# Fitting a Helical Minibinder to a Bacterial DUF1905 Protein

The site on this bacterial DUF1905 domain-containing protein posed a mixed chemical problem. A patch of aromatic side chains lay among lysines and arginines, beside a glycine-rich loop that offered mainly backbone. A binder had to cover the nonpolar surface while accommodating the charged and polar groups around it.

Target sequence: MGEMTFEFEAQLWLYPGDAAWHFITLPREIAEEIRFFCPRRGAGWGSVRVEACIGASRWRTSVFPDKQSASFVLPVKAEIRKREKLAAGQTCRLSIFFEA

Starting 63-residue minibinder: QSIEEIAEEMKQMLFKNRIKLAAELGGGNEFKAEEIFEALRDPYDRMAEMIEEIEEELEALLQ

Backbone model:
Amino acid sequence: MGEMTFEFEAQLWLYPGDAAWHFITLPREIAEEIRFFCPRRGAGWGSVRVEACIGASRWRTSVFPDKQSASFVLPVKAEIRKREKLAAGQTCRLSIFFEA
Amino acid sequence: QSIEEIAEEMKQMLFKNRIKLAAELGGGNEFKAEEIFEALRDPYDRMAEMIEEIEEELEALLQ
């Protein structure tokens, strides 16, 4: 069974724009493990479907490659932010789950 | 700049494009933008796969 789980802390940040998109950035060491254990087509990596957990909230989303951070970014949708009382600038403790 | 780096940049452009498109179609409503972003998942995943296929073809051709 190729299930992988990572737990980490990351700061929630606001993406510039009209729709108030919020993301966290995965620590680089976790991104390296994702790239190593997940099959990829060609030389790059696209988005990875994950299940994320913050506090009592659990939801399906994806992590997306981000060149600037050399890592992945994970969107934290408005429903989750309201439920968990999260705002940009705060540090969140997250778990992410996916099958390789 | 390698083929690999170019392909990664192209996939980054797809992600940013999806964000911008969803925001514009959502009209300032973040819940609607998020719904549109999610609805676009499969088409955007397919486009990213096509970029990977192009990368593989070019690497095979140019090695």

In the starting model, helix 1 of the binder set Phe15 and Ile19 on the aromatic patch, while helix 2 added Phe37 and paired Asp42 and Asp45 with target Arg49. All structures were computed, and every effect came from comparing predicted interfaces rather than from measurement.

Each design below carried one or two swaps in the binder and was compared with the parent, meaning the best design up to that point.

## 1. Lys16Phe and Glu30Tyr

Lys16Phe replaced a helix 1 residue that grazed target Tyr15. Glu30Tyr removed a helix 2 glutamate that lay against target Ala78 and formed a salt bridge with Arg81. The design showed a predicted loss of affinity and was set aside.

The binder docked differently, with Phe16 on target Trp13, Tyr15 and Phe23, and Tyr30 on target Thr61 and Ser62. The new rings or the missing salt bridge may have favored this arrangement.

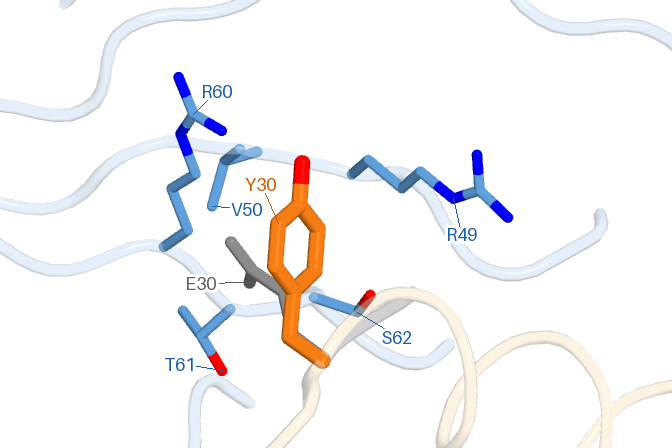
Glu30Tyr near target Arg49, Thr61 and Ser62, with the old binder laid onto the new pose (old side chain gray, new orange, target residues blue). These views use one predicted model apiece and draw its polar contacts as dashes; only those that persist from model to model count as bonds in the text.

## 2. Phe15Val and Ala33Val

Phe15Val removed the ring resting on target Phe23, Phe64 and Val73, and Ala33Val enlarged a helix 2 residue that brushed target Ala19 and Trp21. Predicted affinity was far lower than that of the parent, which was retained.

No reliable binding geometry emerged. Lost aromatic packing, crowding at position 33, or both could have been responsible.

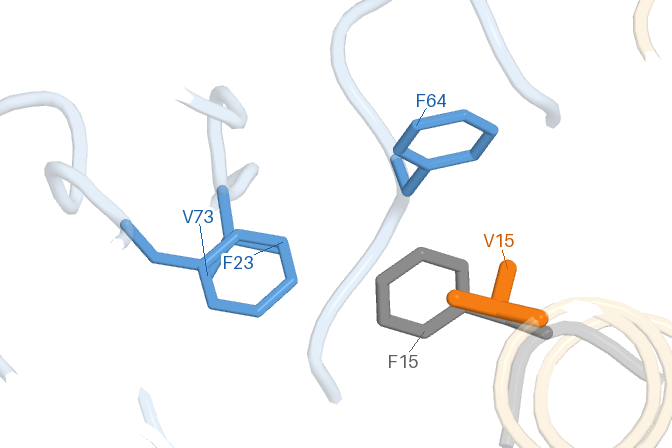
Phe15Val with target Phe23, Phe64 and Val73.

## 3. Glu8Ala and Phe37Leu

Glu8Ala trimmed a helix 1 residue in marginal contact with target Trp45 and Pro65, while Phe37Leu replaced the ring against target Trp21 and Phe64. The pair was expected to weaken binding greatly and was dropped.

The binder could not be placed with confidence. Leucine may have fitted the aromatic patch less well than a flat ring, although the swaps were not separated.

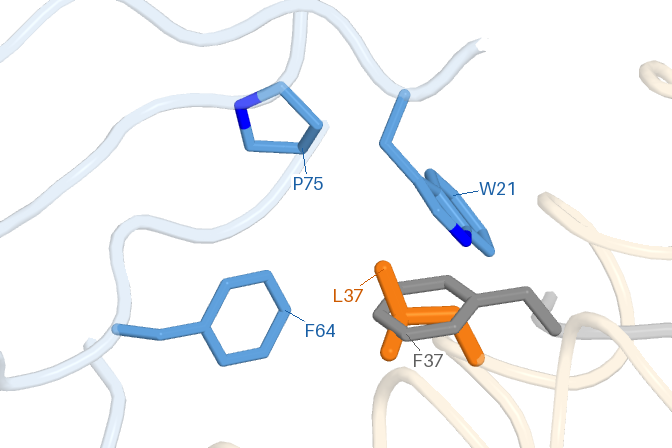
Phe37Leu with target Trp21, Phe64 and Pro75.

## 4. Ala33Leu

Ala33Leu alone enlarged the methyl side chain bordering target Ala19 and Trp21. The result was a large predicted loss of affinity, and the parent stood.

The model gave no dependable complex. Position 33 probably lay too close to the target's tryptophan to admit a bulky group.

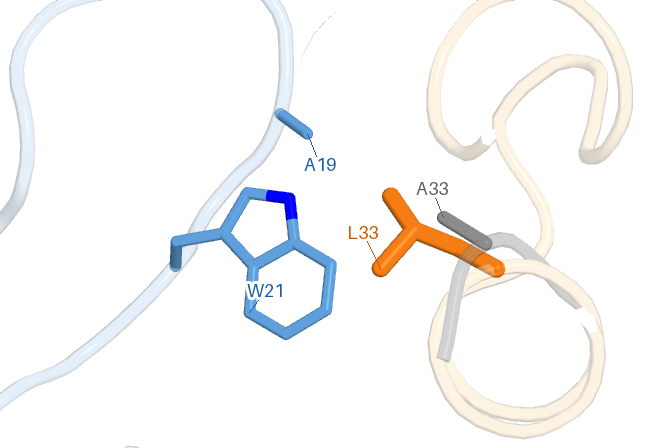
Ala33Leu beside target Ala19 and Trp21.

## 5. Glu55Asn

Glu55Asn removed a charge late in helix 2, where the glutamate had no consistent target partner. Modelled affinity was similar to the parent's, and the swap was not kept.

Asparagine also lacked a partner, which probably explained the tolerance. The salt bridge from binder Asp45 to target Arg49 disappeared without evident cost.

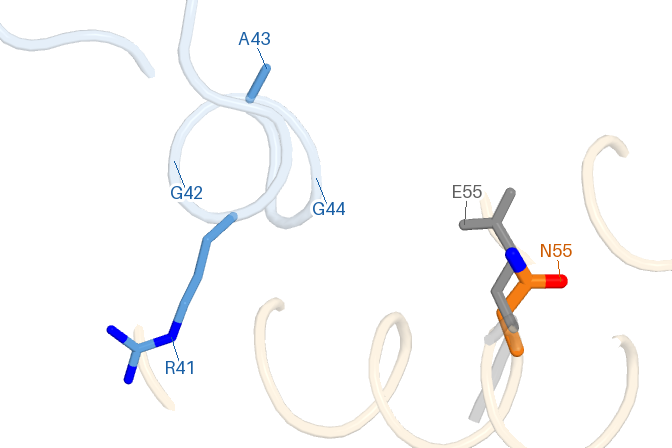
Glu55Asn near target Arg41, Gly42, Ala43 and Gly44.

## 6. Glu52Asp

Glu52Asp shortened a helix 2 side chain that skimmed target Gly44, Trp45 and Gly46. The swap was expected to strengthen binding, and this design became the parent.

Asp52 settled against target Arg41, which also formed a salt bridge with binder Glu56. Binder Glu55 hydrogen-bonded to the backbone of target Gly44, and binder Glu8 met target Trp45. Since the charge was unchanged, the shorter side chain probably let the helix sit better against the loop.

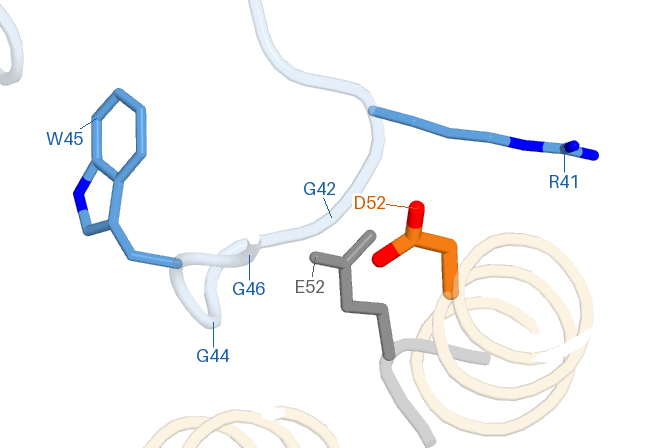
Glu52Asp with target Arg41, Gly44, Trp45 and Gly46.

## 7. Phe31Tyr

Phe31Tyr added a hydroxyl to a helix 2 ring lying on target Ala78 and Lys82. Predicted affinity was at parity, so phenylalanine stayed.

Tyrosine kept only the contact with target Ala78, suggesting that the exact fit at this edge mattered little.

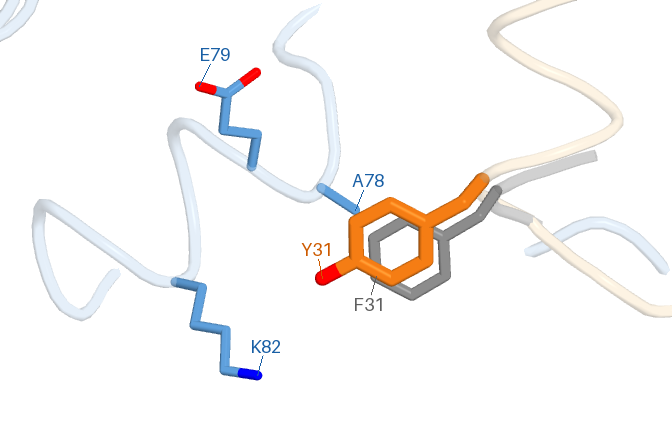
Phe31Tyr with target Ala78, Glu79 and Lys82.

## 8. Ile19Leu and Ala48Glu

Ile19Leu reshaped a side chain touching target Tyr15 and Trp21, and Ala48Glu lengthened a helix 2 residue with no stable contact. Computed affinity was higher than the parent's, and both swaps were carried forward.

Leu19 kept those partners and also reached target Phe23. Glu48 lay along target Gly46 and Ser47, hydrogen-bonding to the serine's backbone and hydroxyl. Binder Lys11 gained a hydrogen bond to the backbone of target Ala43, and binder Glu4 and Glu38 formed salt bridges with target Arg40 and Lys77, respectively, although contacts with target Arg41 were lost. Both fuller packing and better pairing with the loop may have contributed.

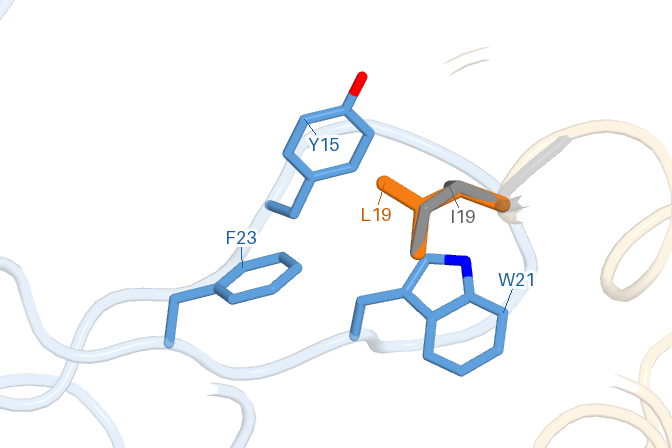
Ile19Leu with target Tyr15, Trp21 and Phe23.

## 9. Ala33Gly and Asp52Ser

Ala33Gly deleted a methyl group now resting on target Trp21. Asp52Ser replaced a residue that touched target Gly42 and hydrogen-bonded to the Ala43 backbone. Binding was expected to remain about the same, and neither swap was kept.

Gly33 scarcely reached the tryptophan, while Ser52 hydrogen-bonded to the backbone of target Arg41. Position 52 apparently did not require a charge.

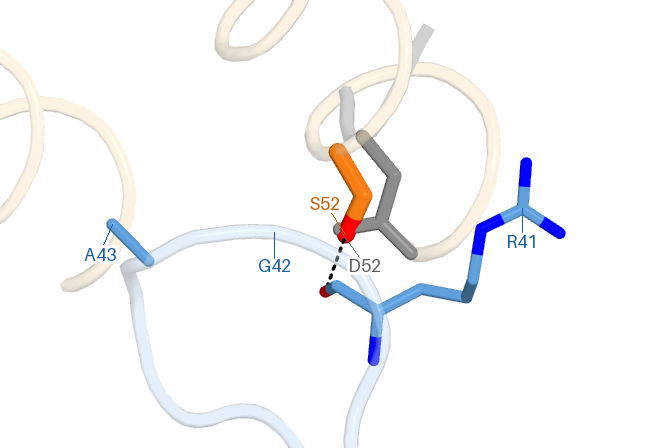
Asp52Ser with target Arg41, Gly42 and Ala43.

## 10. Glu38Trp and Glu48Tyr

On helix 2, Glu38Trp removed the salt bridge to target Lys77, and Glu48Tyr replaced the carboxylate bonded to target Ser47. The prediction was parity in affinity, leaving the parent in place.

Trp38 spread over target Thr61, Ser62, Phe64 and Pro75, and Tyr48 leaned on target Gly46. The added packing may have offset the lost polar interactions.

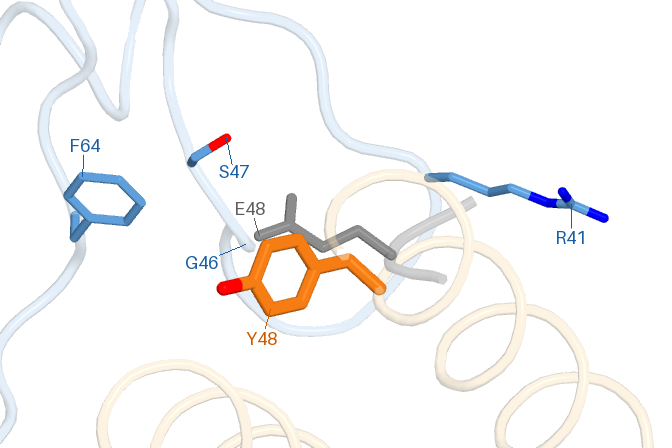
Glu48Tyr with target Arg41, Gly46, Ser47 and Phe64.

## 11. Glu48Ala

Glu48Ala restored alanine where glutamate had engaged target Gly46 and Ser47, leaving binder Leu19 intact. Predicted affinity was lower than the parent's, so glutamate remained.

Alanine made no lasting contact, and hydrogen bonds from binder Lys11, Asp45 and Asp52 to the loop also vanished. This single swap showed that Glu48 contributed in its own right, probably by reaching far enough to steady the loop.

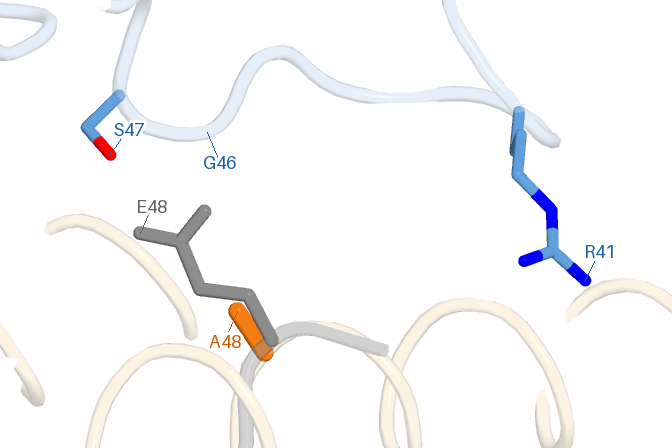
Glu48Ala with target Arg41, Gly46 and Ser47.

## 12. Gln12Trp

Gln12Trp replaced a helix 1 residue that touched target Asp66 and Lys67 and hydrogen-bonded to the lysine's backbone. The swap was expected to weaken binding and was discarded.

Trp12 rested on target Pro65 instead. Binder Glu8, Glu9 and Lys11 lost interactions with target Trp45, Lys67 and Ala43, respectively, suggesting that the bulky indole disturbed the seating of helix 1.

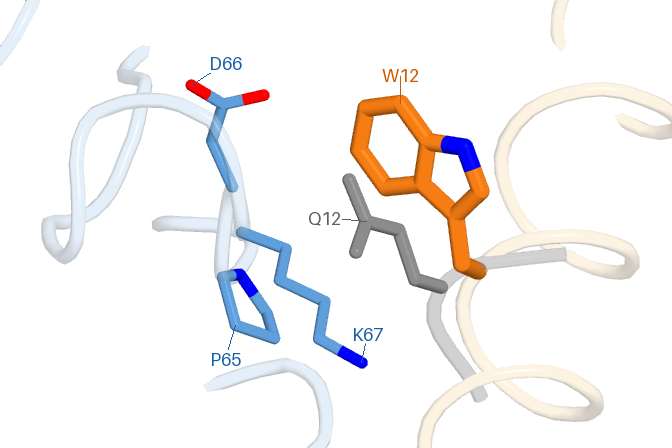
Gln12Trp with target Pro65, Asp66 and Lys67.

## 13. Lys11Thr

Lys11Thr shortened a helix 1 side chain that lay on target Gly46 and hydrogen-bonded to the backbone of Ala43 and Gly44. A large loss of affinity was predicted, and lysine was retained.

The binder shifted, with Thr11 against target Pro65, and its Glu4 lost the salt bridge to target Arg40. Threonine presumably could not span the distance to the loop's carbonyls, and its β-branching is also less suited to a helix.

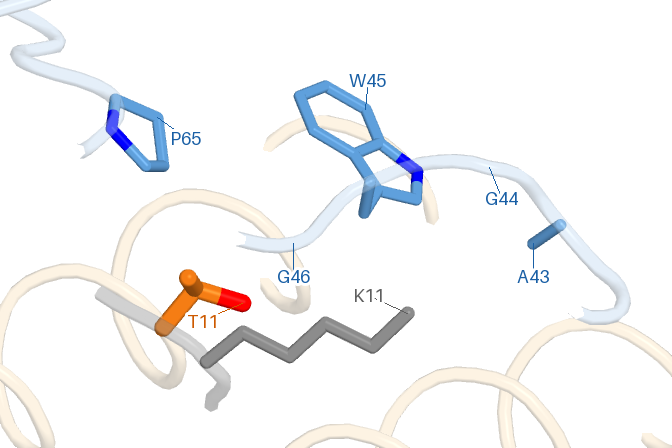
Lys11Thr with target Ala43, Gly44, Gly46 and Pro65.

## 14. Ala33Ile and Asp42Glu

Ala33Ile enlarged the residue against target Trp21, and Asp42Glu lengthened a salt-bridge partner of target Arg49. Modelled affinity was far lower than the parent's, and both swaps were dropped.

The binder adopted another orientation, in which Ile33 touched target Trp21 and Phe64 while Glu42 had no regular partner. Crowding at position 33 would agree with design 4, although Asp42Glu may have shared responsibility.

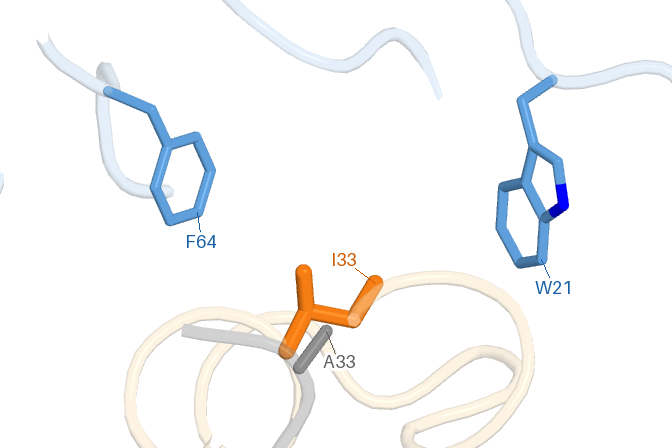
Ala33Ile with target Trp21 and Phe64, the old binder laid onto the new pose.

## 15. Gln12Glu and Ala33Ser

Gln12Glu charged the residue touching target Asp66 and Lys67, and Ala33Ser added a hydroxyl to the one against target Trp21. The pair was expected to leave binding essentially unchanged and was not adopted.

Glu12 preserved the hydrogen bond to the backbone of target Lys67 despite the like charge of nearby Asp66, and Ser33 still met the tryptophan. Size seemed to matter more than polarity at both positions.

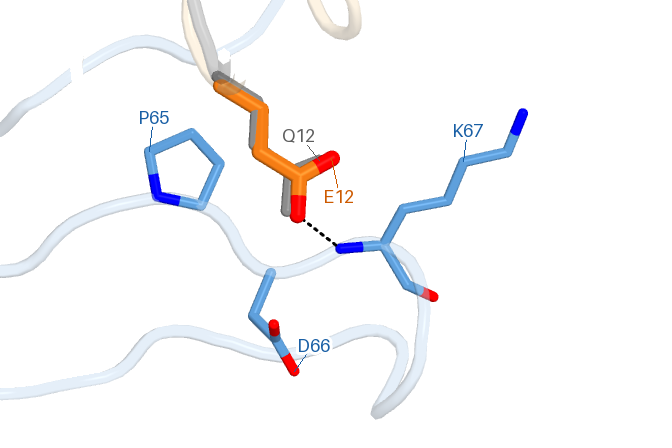
Gln12Glu with target Pro65, Asp66 and Lys67.

## 16. Phe31Leu and Asp52Ala

Phe31Leu removed the ring on target Ala78 and Lys82, and Asp52Ala removed the carboxylate engaging target Gly42 and Ala43. Predicted affinity was on a par with that of the parent, which stayed.

Leu31 only brushed target Ala78, while Ala52 contacted target Arg41. The tolerance of alanine supported the inference that shortness was the useful property at position 52.

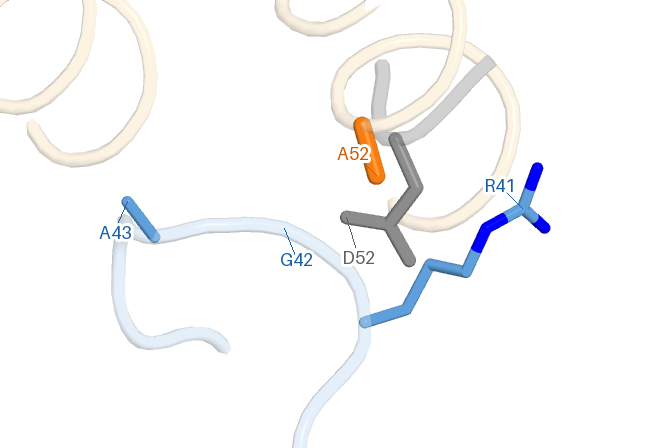
Asp52Ala with target Arg41, Gly42 and Ala43.

## 17. Glu4Met and Glu55Ala

Glu4Met removed a salt bridge from helix 1 to target Arg40, and Glu55Ala trimmed a residue now lying on target Ala43. Computed affinity was similar to the parent's, and the design was not taken further.

Met4 lay across target Arg40, Ala43 and Gly44, while Ala55 hardly reached the loop. Methionine's packing may have compensated for the missing ion pair.

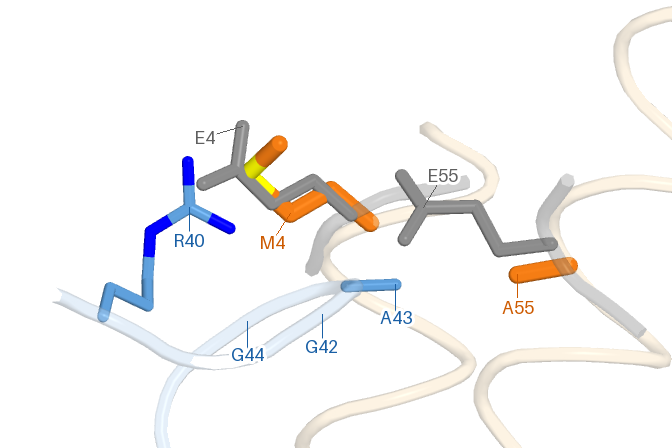
Glu4Met and Glu55Ala with target Arg40, Gly42, Ala43 and Gly44.

## 18. Gly27Lys and Phe31Glu

Gly27Lys altered a residue in the binder's connecting loop that had no persistent target contact. Phe31Glu put an acid in place of the ring on target Ala78 and Lys82. The swaps were expected to weaken binding severely and were rejected.

The binder's placement became uncertain, so contacts offered no explanation. The turn may have needed glycine's flexibility, or glutamate may have been unfavorable near target Glu79.

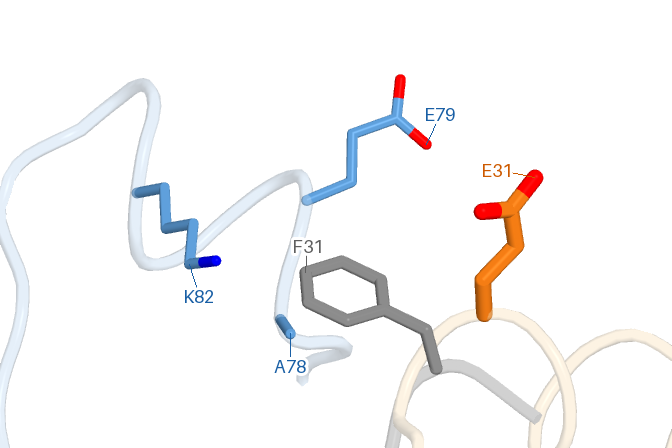
Phe31Glu with target Ala78, Glu79 and Lys82, the variant laid onto the earlier design's pose.

## 19. Glu34Asp and Glu55Ala

Glu34Asp shortened a helix 2 residue that touched target Trp21, Lys77 and Ala78, hydrogen-bonded to the Ala78 backbone and formed a salt bridge with Arg81. Glu55Ala again trimmed the side chain on target Ala43. The design showed a predicted gain in affinity, and both swaps were kept.

Asp34 retained the contact with target Lys77 and the backbone hydrogen bond but gave up Trp21 and Arg81. Target Trp21 now met binder Ala23 and formed a hydrogen bond with the backbone of binder Leu19, while binder Gln12 lost its bond to target Lys67. Ala55 made little contact and had brought no evident gain in design 17. Aspartate was therefore the likelier cause, perhaps by making room around the tryptophan, though it was never tested alone.

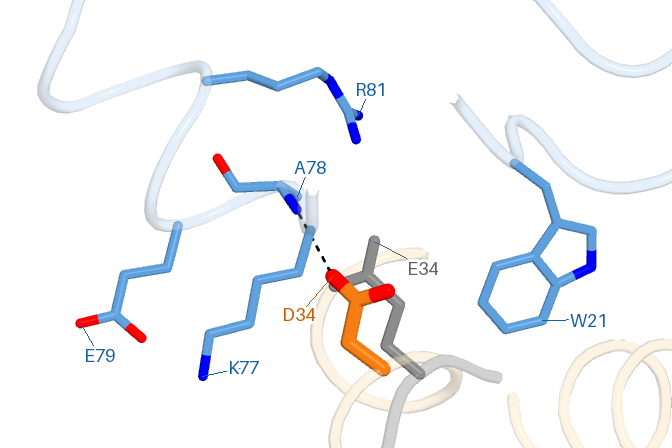
Glu34Asp with target Trp21, Lys77, Ala78 and Arg81.

## What the target asked of a binder

Design 19 was the best overall, with predicted binding far stronger than at the start. It carried Ile19Leu, Glu34Asp, Ala48Glu, Glu52Asp and Glu55Ala, and its interface was modelled with confidence.

Final sequence: QSIEEIAEEMKQMLFKNRLKLAAELGGGNEFKADEIFEALRDPYDRMEEMIDEIAEELEALLQ

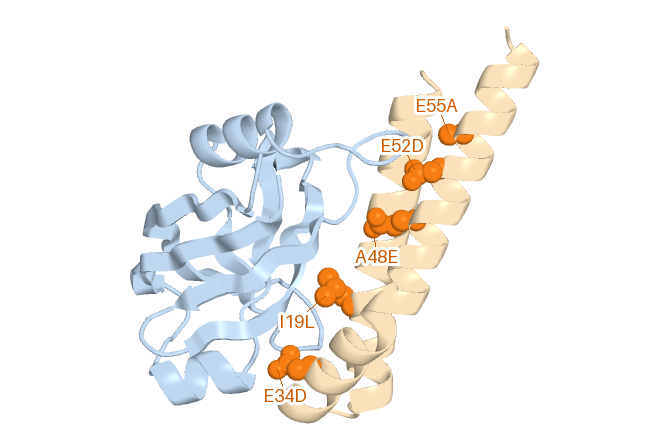
The final complex, with the target pale blue, the binder pale orange and side chains that differ from the start as orange spheres.

The predictions favored a nonpolar center, with aromatic rings at binder positions 15 and 37 and leucine at 19 covering target Tyr15, Trp21, Phe23, Phe64 and Val73. The evidence for each came from paired swaps. Beside target Trp21, binder position 33 needed a small residue such as alanine, glycine or serine.

Along the glycine-rich loop, the predictions favored side chains of matching reach: lysine at binder position 11 to donate hydrogen bonds to the backbone, glutamate at 48 to engage target Ser47, and a short residue at 52. Acidic groups met the basic rim, with binder Glu30 at target Arg81, binder Asp34 and Glu38 at target Lys77, and binder Asp42 and Asp45 at target Arg49. Binder positions 4 and 55 were more permissive, and 31 accepted tyrosine or leucine.

The changes to avoid, according to the models, were bulk at positions 12 and 33, threonine at 11 and alanine at 48. Designs that removed either central ring, put aromatics at both 16 and 30, or charged both 27 and 31 also fared poorly.